# Side-chain changes in a minibinder against a Hyellaceae histidine kinase

The site on this histidine kinase from Hyellaceae posed a problem of shape and polarity. Its helices presented a long, largely hydrophobic surface interspersed with charged and polar side chains. A binder had to cover the nonpolar patches closely, without crowding them or placing like charges together. The starting design was a 67-residue minibinder with two helices.

Target sequence: MGKLIEFQAVGRDITERKQTETIVQQQLAQIEAIYATAPVGLCFLDRERRYIQMNERLAEINGLPVSEHLGRTVREILPELADIQEPIFEQVFQTGQPILDVEVQGTTPAQPGVERYWLANYYPLTGVNEQPLGINITVLEITDRKQAEQERDRILAEAQSAREAAEQANRDKDEFVAVVAHELRSPINSVAGWMQLLRTRQFDQATINRAYDAIERGTQTQVQLIEDLLDYLVSLVARCD

Starting binder sequence: SKIERLIEALRNFQEKMISGSRKMIELLEAMSSGGSKKEIEKLLEEAEEFLDELKEAYEKLMEALKQ

Modelled complex:
């Protein structure tokens, strides 16, 4: 009786430990799966800025295997980007505050000489005594977004310039039409006016002489205007051929 | 083309303007020299016809400009 009760008590204790261990192992596996499958680069740096942990996505961004990062510093792996990143690391360590939405531009060994853009977040990991243990970093490539924005801005600038040029051409056309209409209508009205007066037969030689001068001078002016317009328009047709 | 139609309308207007001006000068010469009533009436009618042609040519030119 006492020996059987003692075995049953040990059996229940072991079962409770295994259930707790199973729950912990399942949570760890879930966290590891999230880290590994995240669509962003992830790493943890220690206080000396060494890569302690990272996912494959970040290794692809940097262009080196995970194994070649571990235990090495950001400056050793990414010397061209370290000048940008190290002040950020220092600020995070000194303040204990995250730095978010940092746009980083540069190159990595993944594509030497090719400028790329990333959006990075820097989170301190604080220990039990409020001392920083290191920095968790998230990295998202935004190169395609930046290139699309630059292309959009270029297209918009070109469209605005074309619209302004079209508006100016339209104003020039309206002014041209107004000038032609005014300058060519004037002699029509003058001739009509002189004919109406001459039809009345209530005029003297001075009136006849004024009509003669007005018609002769008006005709000469209008012939020259029309010749200038024709020369311009013929030149436009020749350039289109 | 639009430009070619405009060129044609301008040339037509120019031709009508020159012809009309010549007719007006003939009328003025007849009036100044004391031409016959019949001669002056004929020249007045001819000048009115050229003025109408000039107005028509102007309207065709304005139509070509609007396009």
């Amino acid at each position: 009786m006492g020996k059987l009760i003692e075995f049953q008590a040990v059996g229940r204790d072991i079962t409770e430990r295994k259930q707790t261990e199973t729950i912990v192992q399942q949570q760890l596996a879930q966290i590891e799966a999230i880290y590994a499958t995240a669509p962003v680069g992830l790493c943890f740096l220690d206080r000396e800025r060494r890569y302690i942990q990272m996912n494959e996505r970040l290794a692809e961004i940097n262009g080196l295997p995970v194994s070649e990062h571990l235990g090495r510093t950001v400056r050793e792996i990414l010397p061209e980007l370290a000048d940008i990143q190290e002040p950020i690391f220092e600020q995070v360590f000194q303040t204990g505050q995250p730095i978010l939405d940092v746009e980083v531009q540069g190159t990595t060994p993944a594509q030497p000489g090719v400028e790329r853009y990333w959006l990075a977040n820097y989170y301190p990991l604080t220990g039990v005594n409020e001392q920083p243990l290191g920095i968790n970093i998230t990295v998202l490539e935004i190169t395609d977004r930046k290139q699309a924005e630059q292309e959009r801005d270029r297209i918009l600038a070109e469209a605005q310039s074309a619209r302004e040029a079209a508006e100016q051409a339209n104003r020039d056309k309206d002014e041209f039409v107004a000038v032609v209409a005014h300058e060519l209508r004037s002699p029509i009205n003058s001739v009509a006016g002189w004919m109406q007066l001459l039809r009345t037969r209530q005029f003297d030689q001075a009136t006849i002489n004024r009509a003669y001068d007005a018609i002769e001078r008006g005709t000469q002016t209008q012939v020259q205007l029309i010749e200038d317009l024709l020369d311009y328009l013929v030149s436009l047709v020749a350039r289109c051929d | 083309s639009k430009i070619e139609r405009l060129i044609e309308a301008l040339r037509n207007f120019q031709e009508k303007m020159i012809s009309g001006s010549r007719k007006m000068i003939e009328l003025l010469e007849a009036m100044s020299s004391g031409g016959s009533k019949k001669e002056i009436e004929k020249l007045l009618e001819e000048a009115e016809e050229f003025l109408d042609e000039l107005k028509e040519a102007y309207e065709k030119l304005m139509e070509a400009l609007k396009q």

All structures, and all gains, losses and neutral effects described here, were computed rather than measured. Each variant carried a single change and was compared with the parent, the best design up to that point.

## Glu48Arg

Introduced into the starting binder, Glu48Arg was a predicted setback for binding. Glu48, on the binder's second helix, had rested against target Met195 and formed a salt bridge with target Arg199. The variant could not be placed on the target with confidence, so its contacts were unknown. Reversing the charge probably turned an attraction into a repulsion, and the change was dropped.

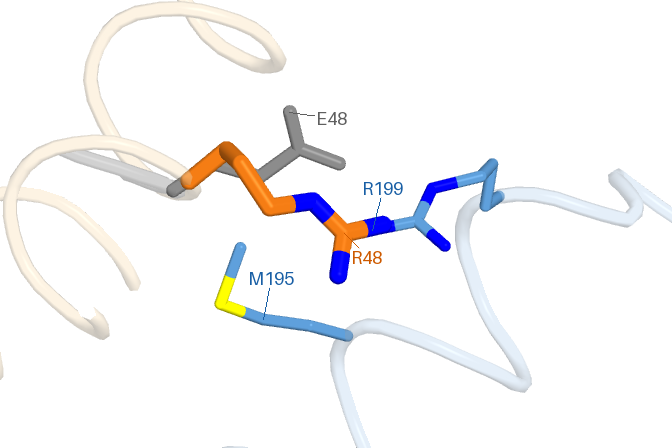
Glu48Arg laid onto the parent's pose near target Met195 and Arg199, with the old side chain in gray, the new one in orange and target residues in blue. These views use one predicted model apiece and draw its polar contacts as dashes; the text counts only contacts that most of the models share.

## Leu51Phe

With Leu51Phe in the binder, the complex was expected to be less stable. Leu51 lay about one turn further along the second helix, against target Val191 and Ala192. No reliable binding mode emerged for the variant. Phenylalanine is also hydrophobic, but its broad, rigid ring may not have fitted the space that leucine occupied. Leu51 was retained.

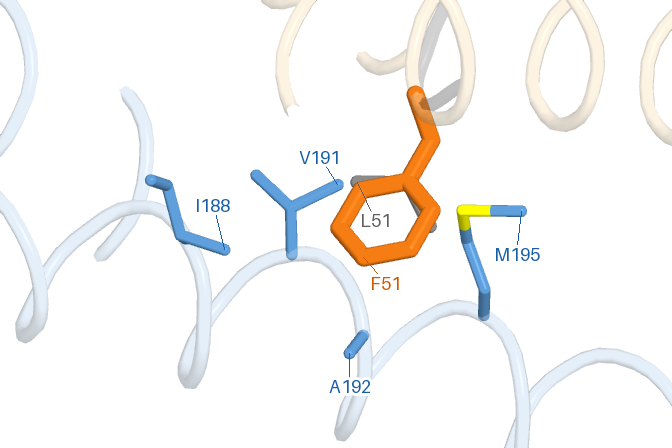
Leu51Phe beside target Ile188, Val191, Ala192 and Met195.

## Leu10Val

Leu10Val rendered the binder less potent in the prediction. Leu10, on the first helix, had made nonpolar contact with target Leu229 and Leu230, whereas the variant's position on the target was uncertain. Valine is shorter and branches at the beta carbon, next to the backbone, which could have both reduced its reach and made the helix less favorable. The parent stayed the same.

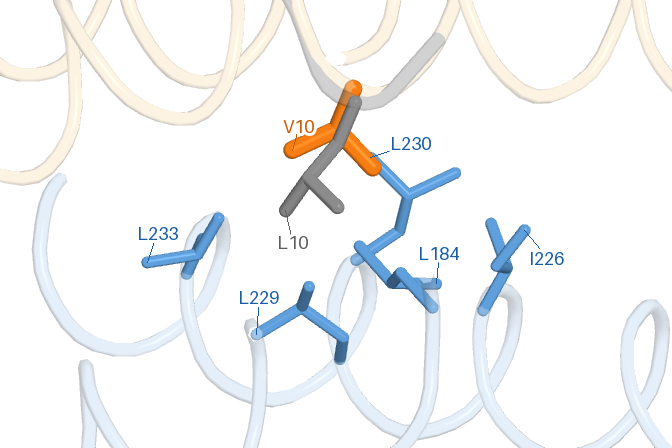
Leu10Val with target Leu184, Ile226, Leu229, Leu230 and Leu233.

## Phe13Ile

In the computational screen, Phe13Ile was predicted to weaken binding. The ring of Phe13, on the binder's first helix, had spanned target Leu184, Ile188 and Ile226. The modelled complex with isoleucine was too uncertain to interpret. A smaller aliphatic side chain presumably could not bridge this patch as the aromatic ring did, and the change was not kept.

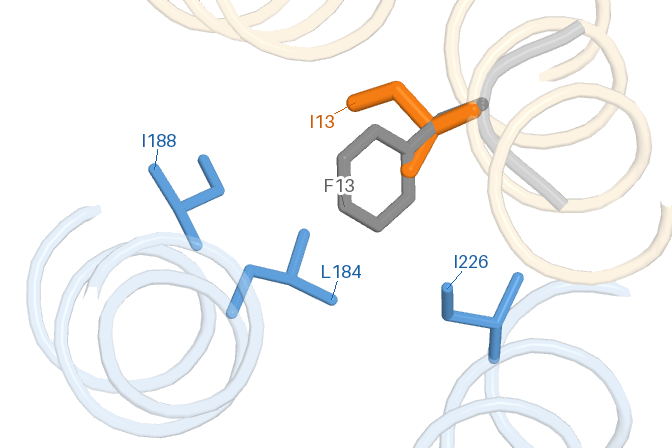
Phe13Ile facing target Leu184, Ile188 and Ile226.

## Leu10Ile

Leu10Ile appeared to leave the predicted affinity lower. No dependable arrangement was found to replace the one in which binder Leu10 met target Leu229 and Leu230. Because isoleucine is an isomer of leucine, lost volume could not account for both results at this position. Valine and isoleucine share beta branching, which suggested that leucine's shape or its greater helix propensity mattered. Leu10 remained.

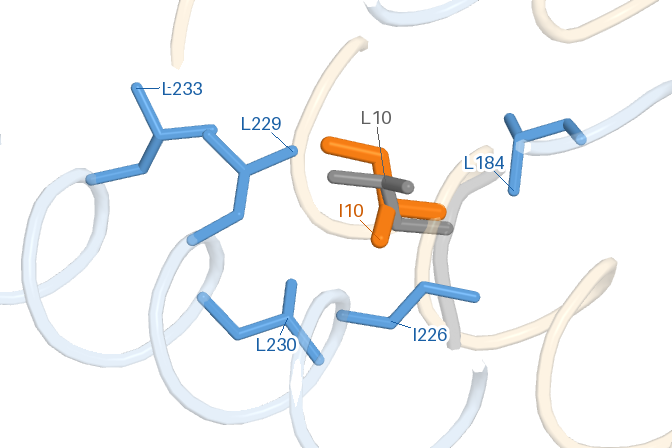
Leu10Ile among target Leu184, Ile226, Leu229, Leu230 and Leu233.

## Ile40Val

In this binder, Ile40Val was a setback for computed binding. Ile40, on the second helix, had only grazed target Arg201, yet the variant had no well-defined placement on the target. So marginal a contact did not explain the result. An effect on the binder's own packing was possible but was not shown, and the change was discarded.

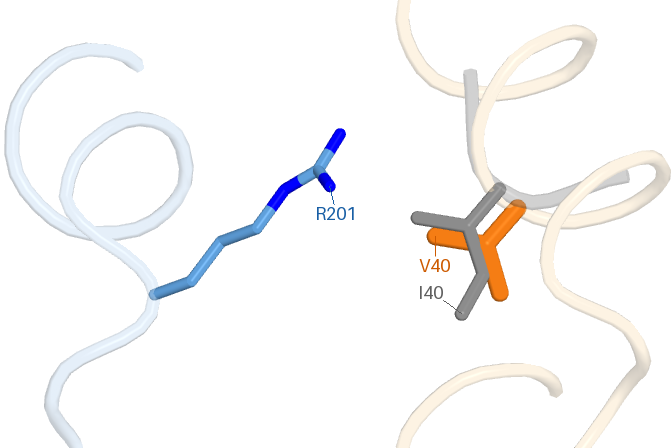
Ile40Val near target Arg201.

## Leu54Trp

Once the binder acquired Leu54Trp, the complex was predicted to be far more stable. Leu54, on the second helix, had touched only target Ile188. Tryptophan kept that contact and extended to target Pro187 and Val191, suggesting that the large indole ring covered nonpolar surface that leucine had left open. Elsewhere, binder Met17 gained contact with target Ile226, while binder Leu28 and Leu65 lost contact with target Leu198 and Phe176, respectively. This variant became the parent.

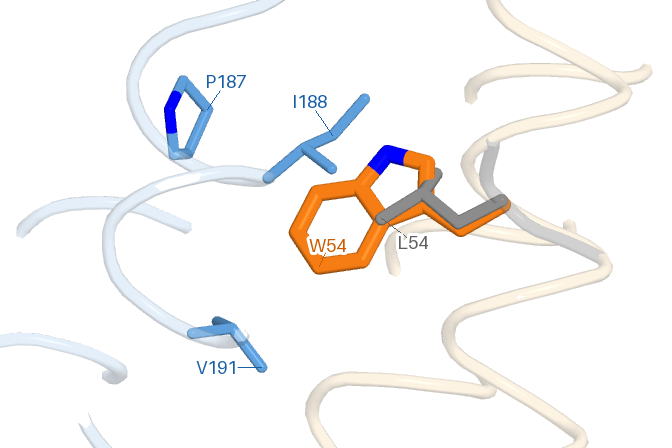
Leu54Trp alongside target Pro187, Ile188 and Val191.

## Gln14Asn

Gln14Asn made the binder less potent, according to the model. Both the old and new side chains at this first-helix position lay against target Ile226, and binder Leu28 regained contact with target Leu198, so the contacts did not explain the decline. Asparagine keeps the amide but is shorter and less favorable in a helix, either of which might have contributed. Gln14 was retained.

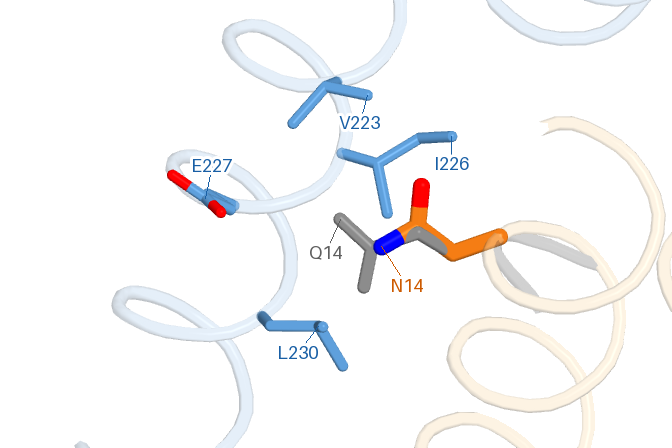
Gln14Asn with target Val223, Ile226, Glu227 and Leu230.

## Leu28Phe

The screen predicted that Leu28Phe would weaken binding greatly. Leu28, late in the binder's first helix, had nestled among target Ile208, Ala211 and Tyr212. With phenylalanine there, the binder could no longer be positioned reliably. The ring was probably too bulky for this recess, and the change was rejected.

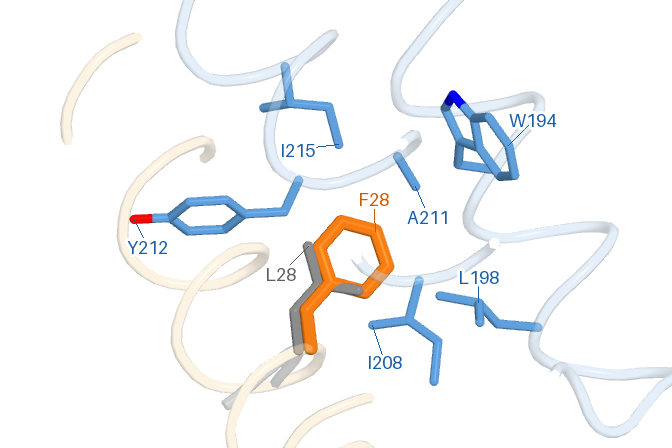
Leu28Phe amid target Trp194, Leu198, Ile208, Ala211, Tyr212 and Ile215.

## Gln14Asp

It would seem that Gln14Asp left the computed affinity much lower. Aspartate still touched target Ile226, as glutamine had, but binder Ile18 lost contact with target Val223. Aspartate shares asparagine's short reach and modest helix propensity, and it adds a negative charge near target Glu227, to which Gln14 had hydrogen-bonded in the starting model. Repulsion could explain why this loss was the larger of the two. The parent was unchanged.

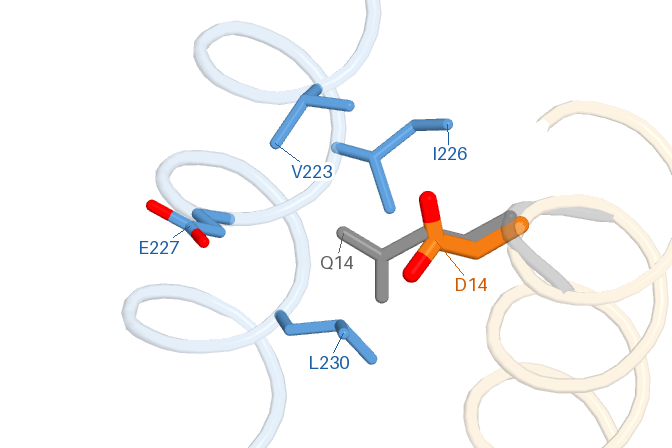
Gln14Asp near target Val223, Ile226, Glu227 and Leu230.

## Glu4His

Introduced into the parent, Glu4His was a roughly neutral change for predicted binding. Glu4, near the binder's N-terminus, had barely reached target Val237. Histidine made fuller contact with it, while binder Leu65 lost contact with target Val177. Added contact at this edge of the interface seemed to count for little, and the change was not carried forward.

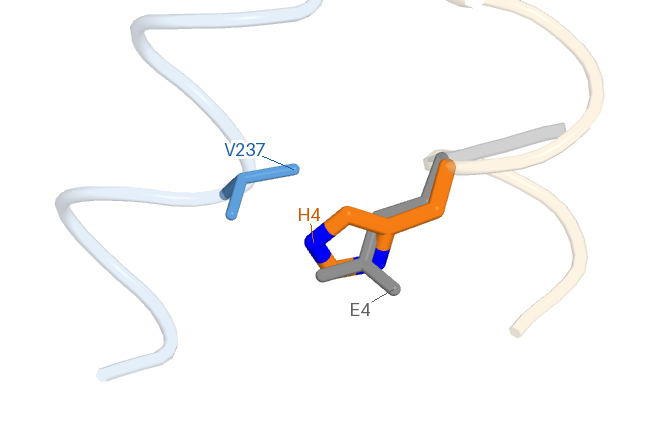
Glu4His next to target Val237.

## Phe13Tyr

With Phe13Tyr added, the modelled complex was more stable. Tyrosine preserved the ring's contacts with target Leu184 and Ile226, gave up the one with Ile188 and formed a hydrogen bond to the backbone of Leu184. Together with the isoleucine result, this suggested that the position suited an aromatic ring and that a hydroxyl could anchor it further. The variant, carrying both Trp54 and Tyr13, became the parent.

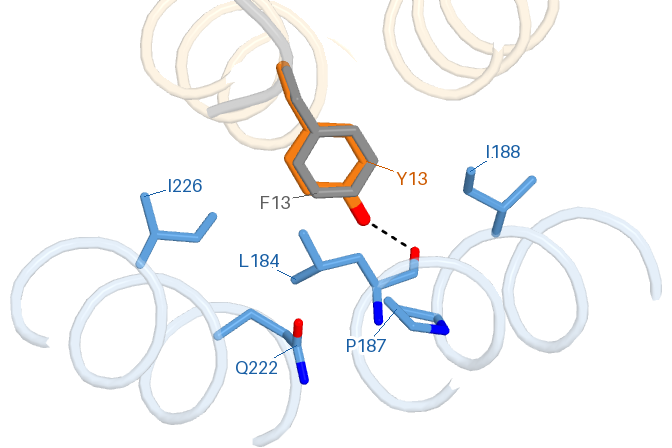
Phe13Tyr with target Leu184, Pro187, Ile188, Gln222 and Ile226.

## Leu28Val

Leu28Val rendered the binder neither appreciably more nor less potent in the prediction. In this parent, Leu28 contacted target Leu198, Ile208, Ala211 and Tyr212, of which valine reached only Ile208 and Tyr212. Binder Ile7 and Ala47 also lost contact with target Leu230 and Met195, respectively. The recess apparently tolerated a smaller side chain much better than the larger phenylalanine. With no gain, Leu28 was kept.

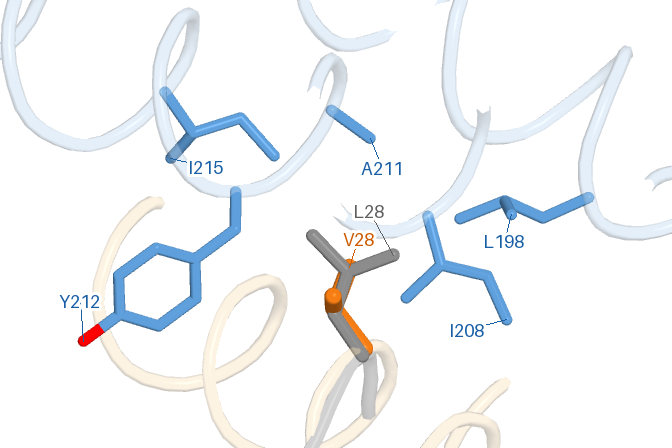
Leu28Val facing target Leu198, Ile208, Ala211, Tyr212 and Ile215.

## Glu48Arg with Tyr13 and Trp54

Screened in the current parent, Glu48Arg was predicted to weaken binding severely. Binder Glu48 had again lain against target Met195 and paired with Arg199, and the arginine variant again lacked a trustworthy placement. The aromatic changes elsewhere did not offset what was probably a repulsion between arginines. Glu48 stayed.

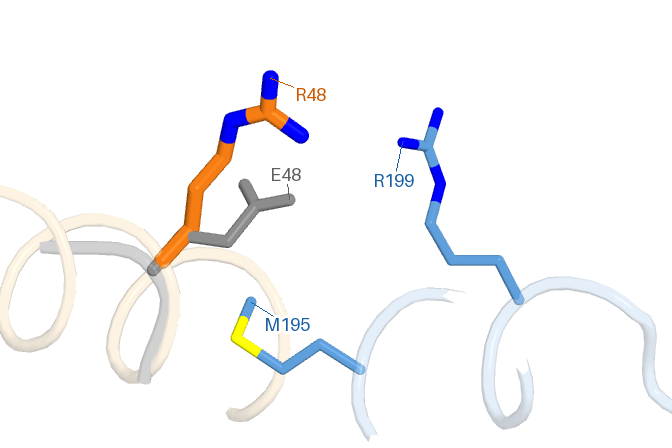
Glu48Arg beside target Met195 and Arg199.

## Leu44Tyr

Leu44Tyr seemed to leave the predicted affinity about where it was. Leu44, on the binder's second helix, had leaned against target Arg199. Tyrosine kept that contact, reached target Met195 and hydrogen-bonded to both Arg199 and the Met195 backbone, while binder Ile7 lost contact with target Leu230. The new bonds may have done little more than replace bonds to water. The change was not adopted.

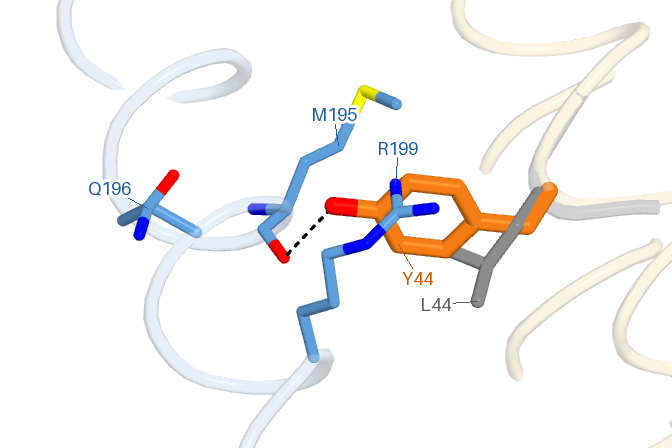
Leu44Tyr near target Met195, Gln196 and Arg199.

## Glu4Arg

In this binder, Glu4Arg was essentially neutral for computed binding. Where Glu4 had only brushed target Val237, arginine lay against it and formed a salt bridge with target Asp241. Binder Glu59 gained a salt bridge with target Arg185, and binder Ile7 lost contact with target Leu230. As with histidine, extra contact at this edge brought no clear benefit, perhaps because water competes well for exposed charges. Glu4 was retained.

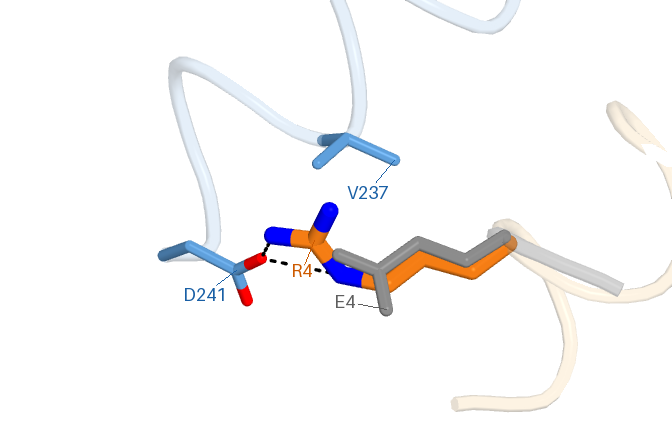
Glu4Arg with target Val237 and Asp241.

## The resulting design

The best design combined Leu54Trp and Phe13Tyr. It was predicted to bind far better than the starting binder, and its interface was modelled with confidence.

Final binder sequence: SKIERLIEALRNYQEKMISGSRKMIELLEAMSSGGSKKEIEKLLEEAEEFLDEWKEAYEKLMEALKQ

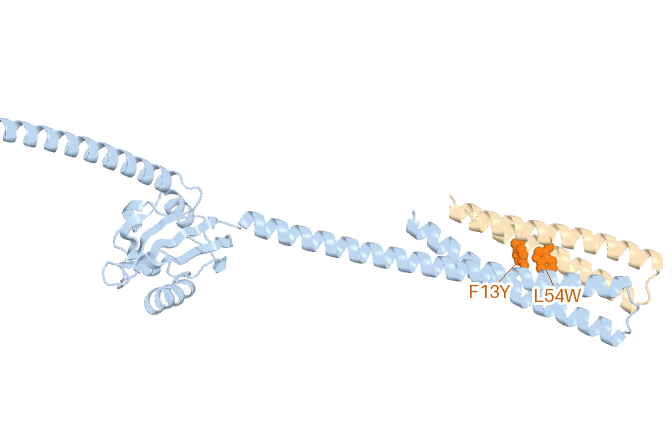
The whole final complex, with the target in pale blue, the binder in pale orange and the side chains that differ from the start as orange spheres.

## What the predictions favored at this site

The predictions favored a continuous nonpolar face across both binder helices, with aromatic rings at particular positions. Binder position 54 benefited most, from a tryptophan covering target Pro187, Ile188 and Val191. Position 13 favored a tyrosine that lay over target Leu184 and Ile226 and hydrogen-bonded to the Leu184 backbone. Binder Tyr58 made a similar bond to the backbone of target Ala181, although it was never varied.

Other positions called for aliphatic side chains. Leucine was preferred to beta-branched residues at binder position 10, against target Leu229 and Leu230, and to phenylalanine at position 51, by target Ala192. Position 28, by target Ile208 and Tyr212, accepted leucine or valine but not phenylalanine. Isoleucine was preferred to valine at position 40, for reasons that remained unclear.

Among polar residues, the predictions favored glutamate at binder position 48, opposite target Arg199, and glutamine at position 14, near target Glu227. Extra polar contacts from positions 4 and 44 offered no clear gain. The features to avoid were like charges facing these two target residues, a shortened side chain at position 14, loss of the ring at position 13, and bulky rings where leucine already appeared to fill the space.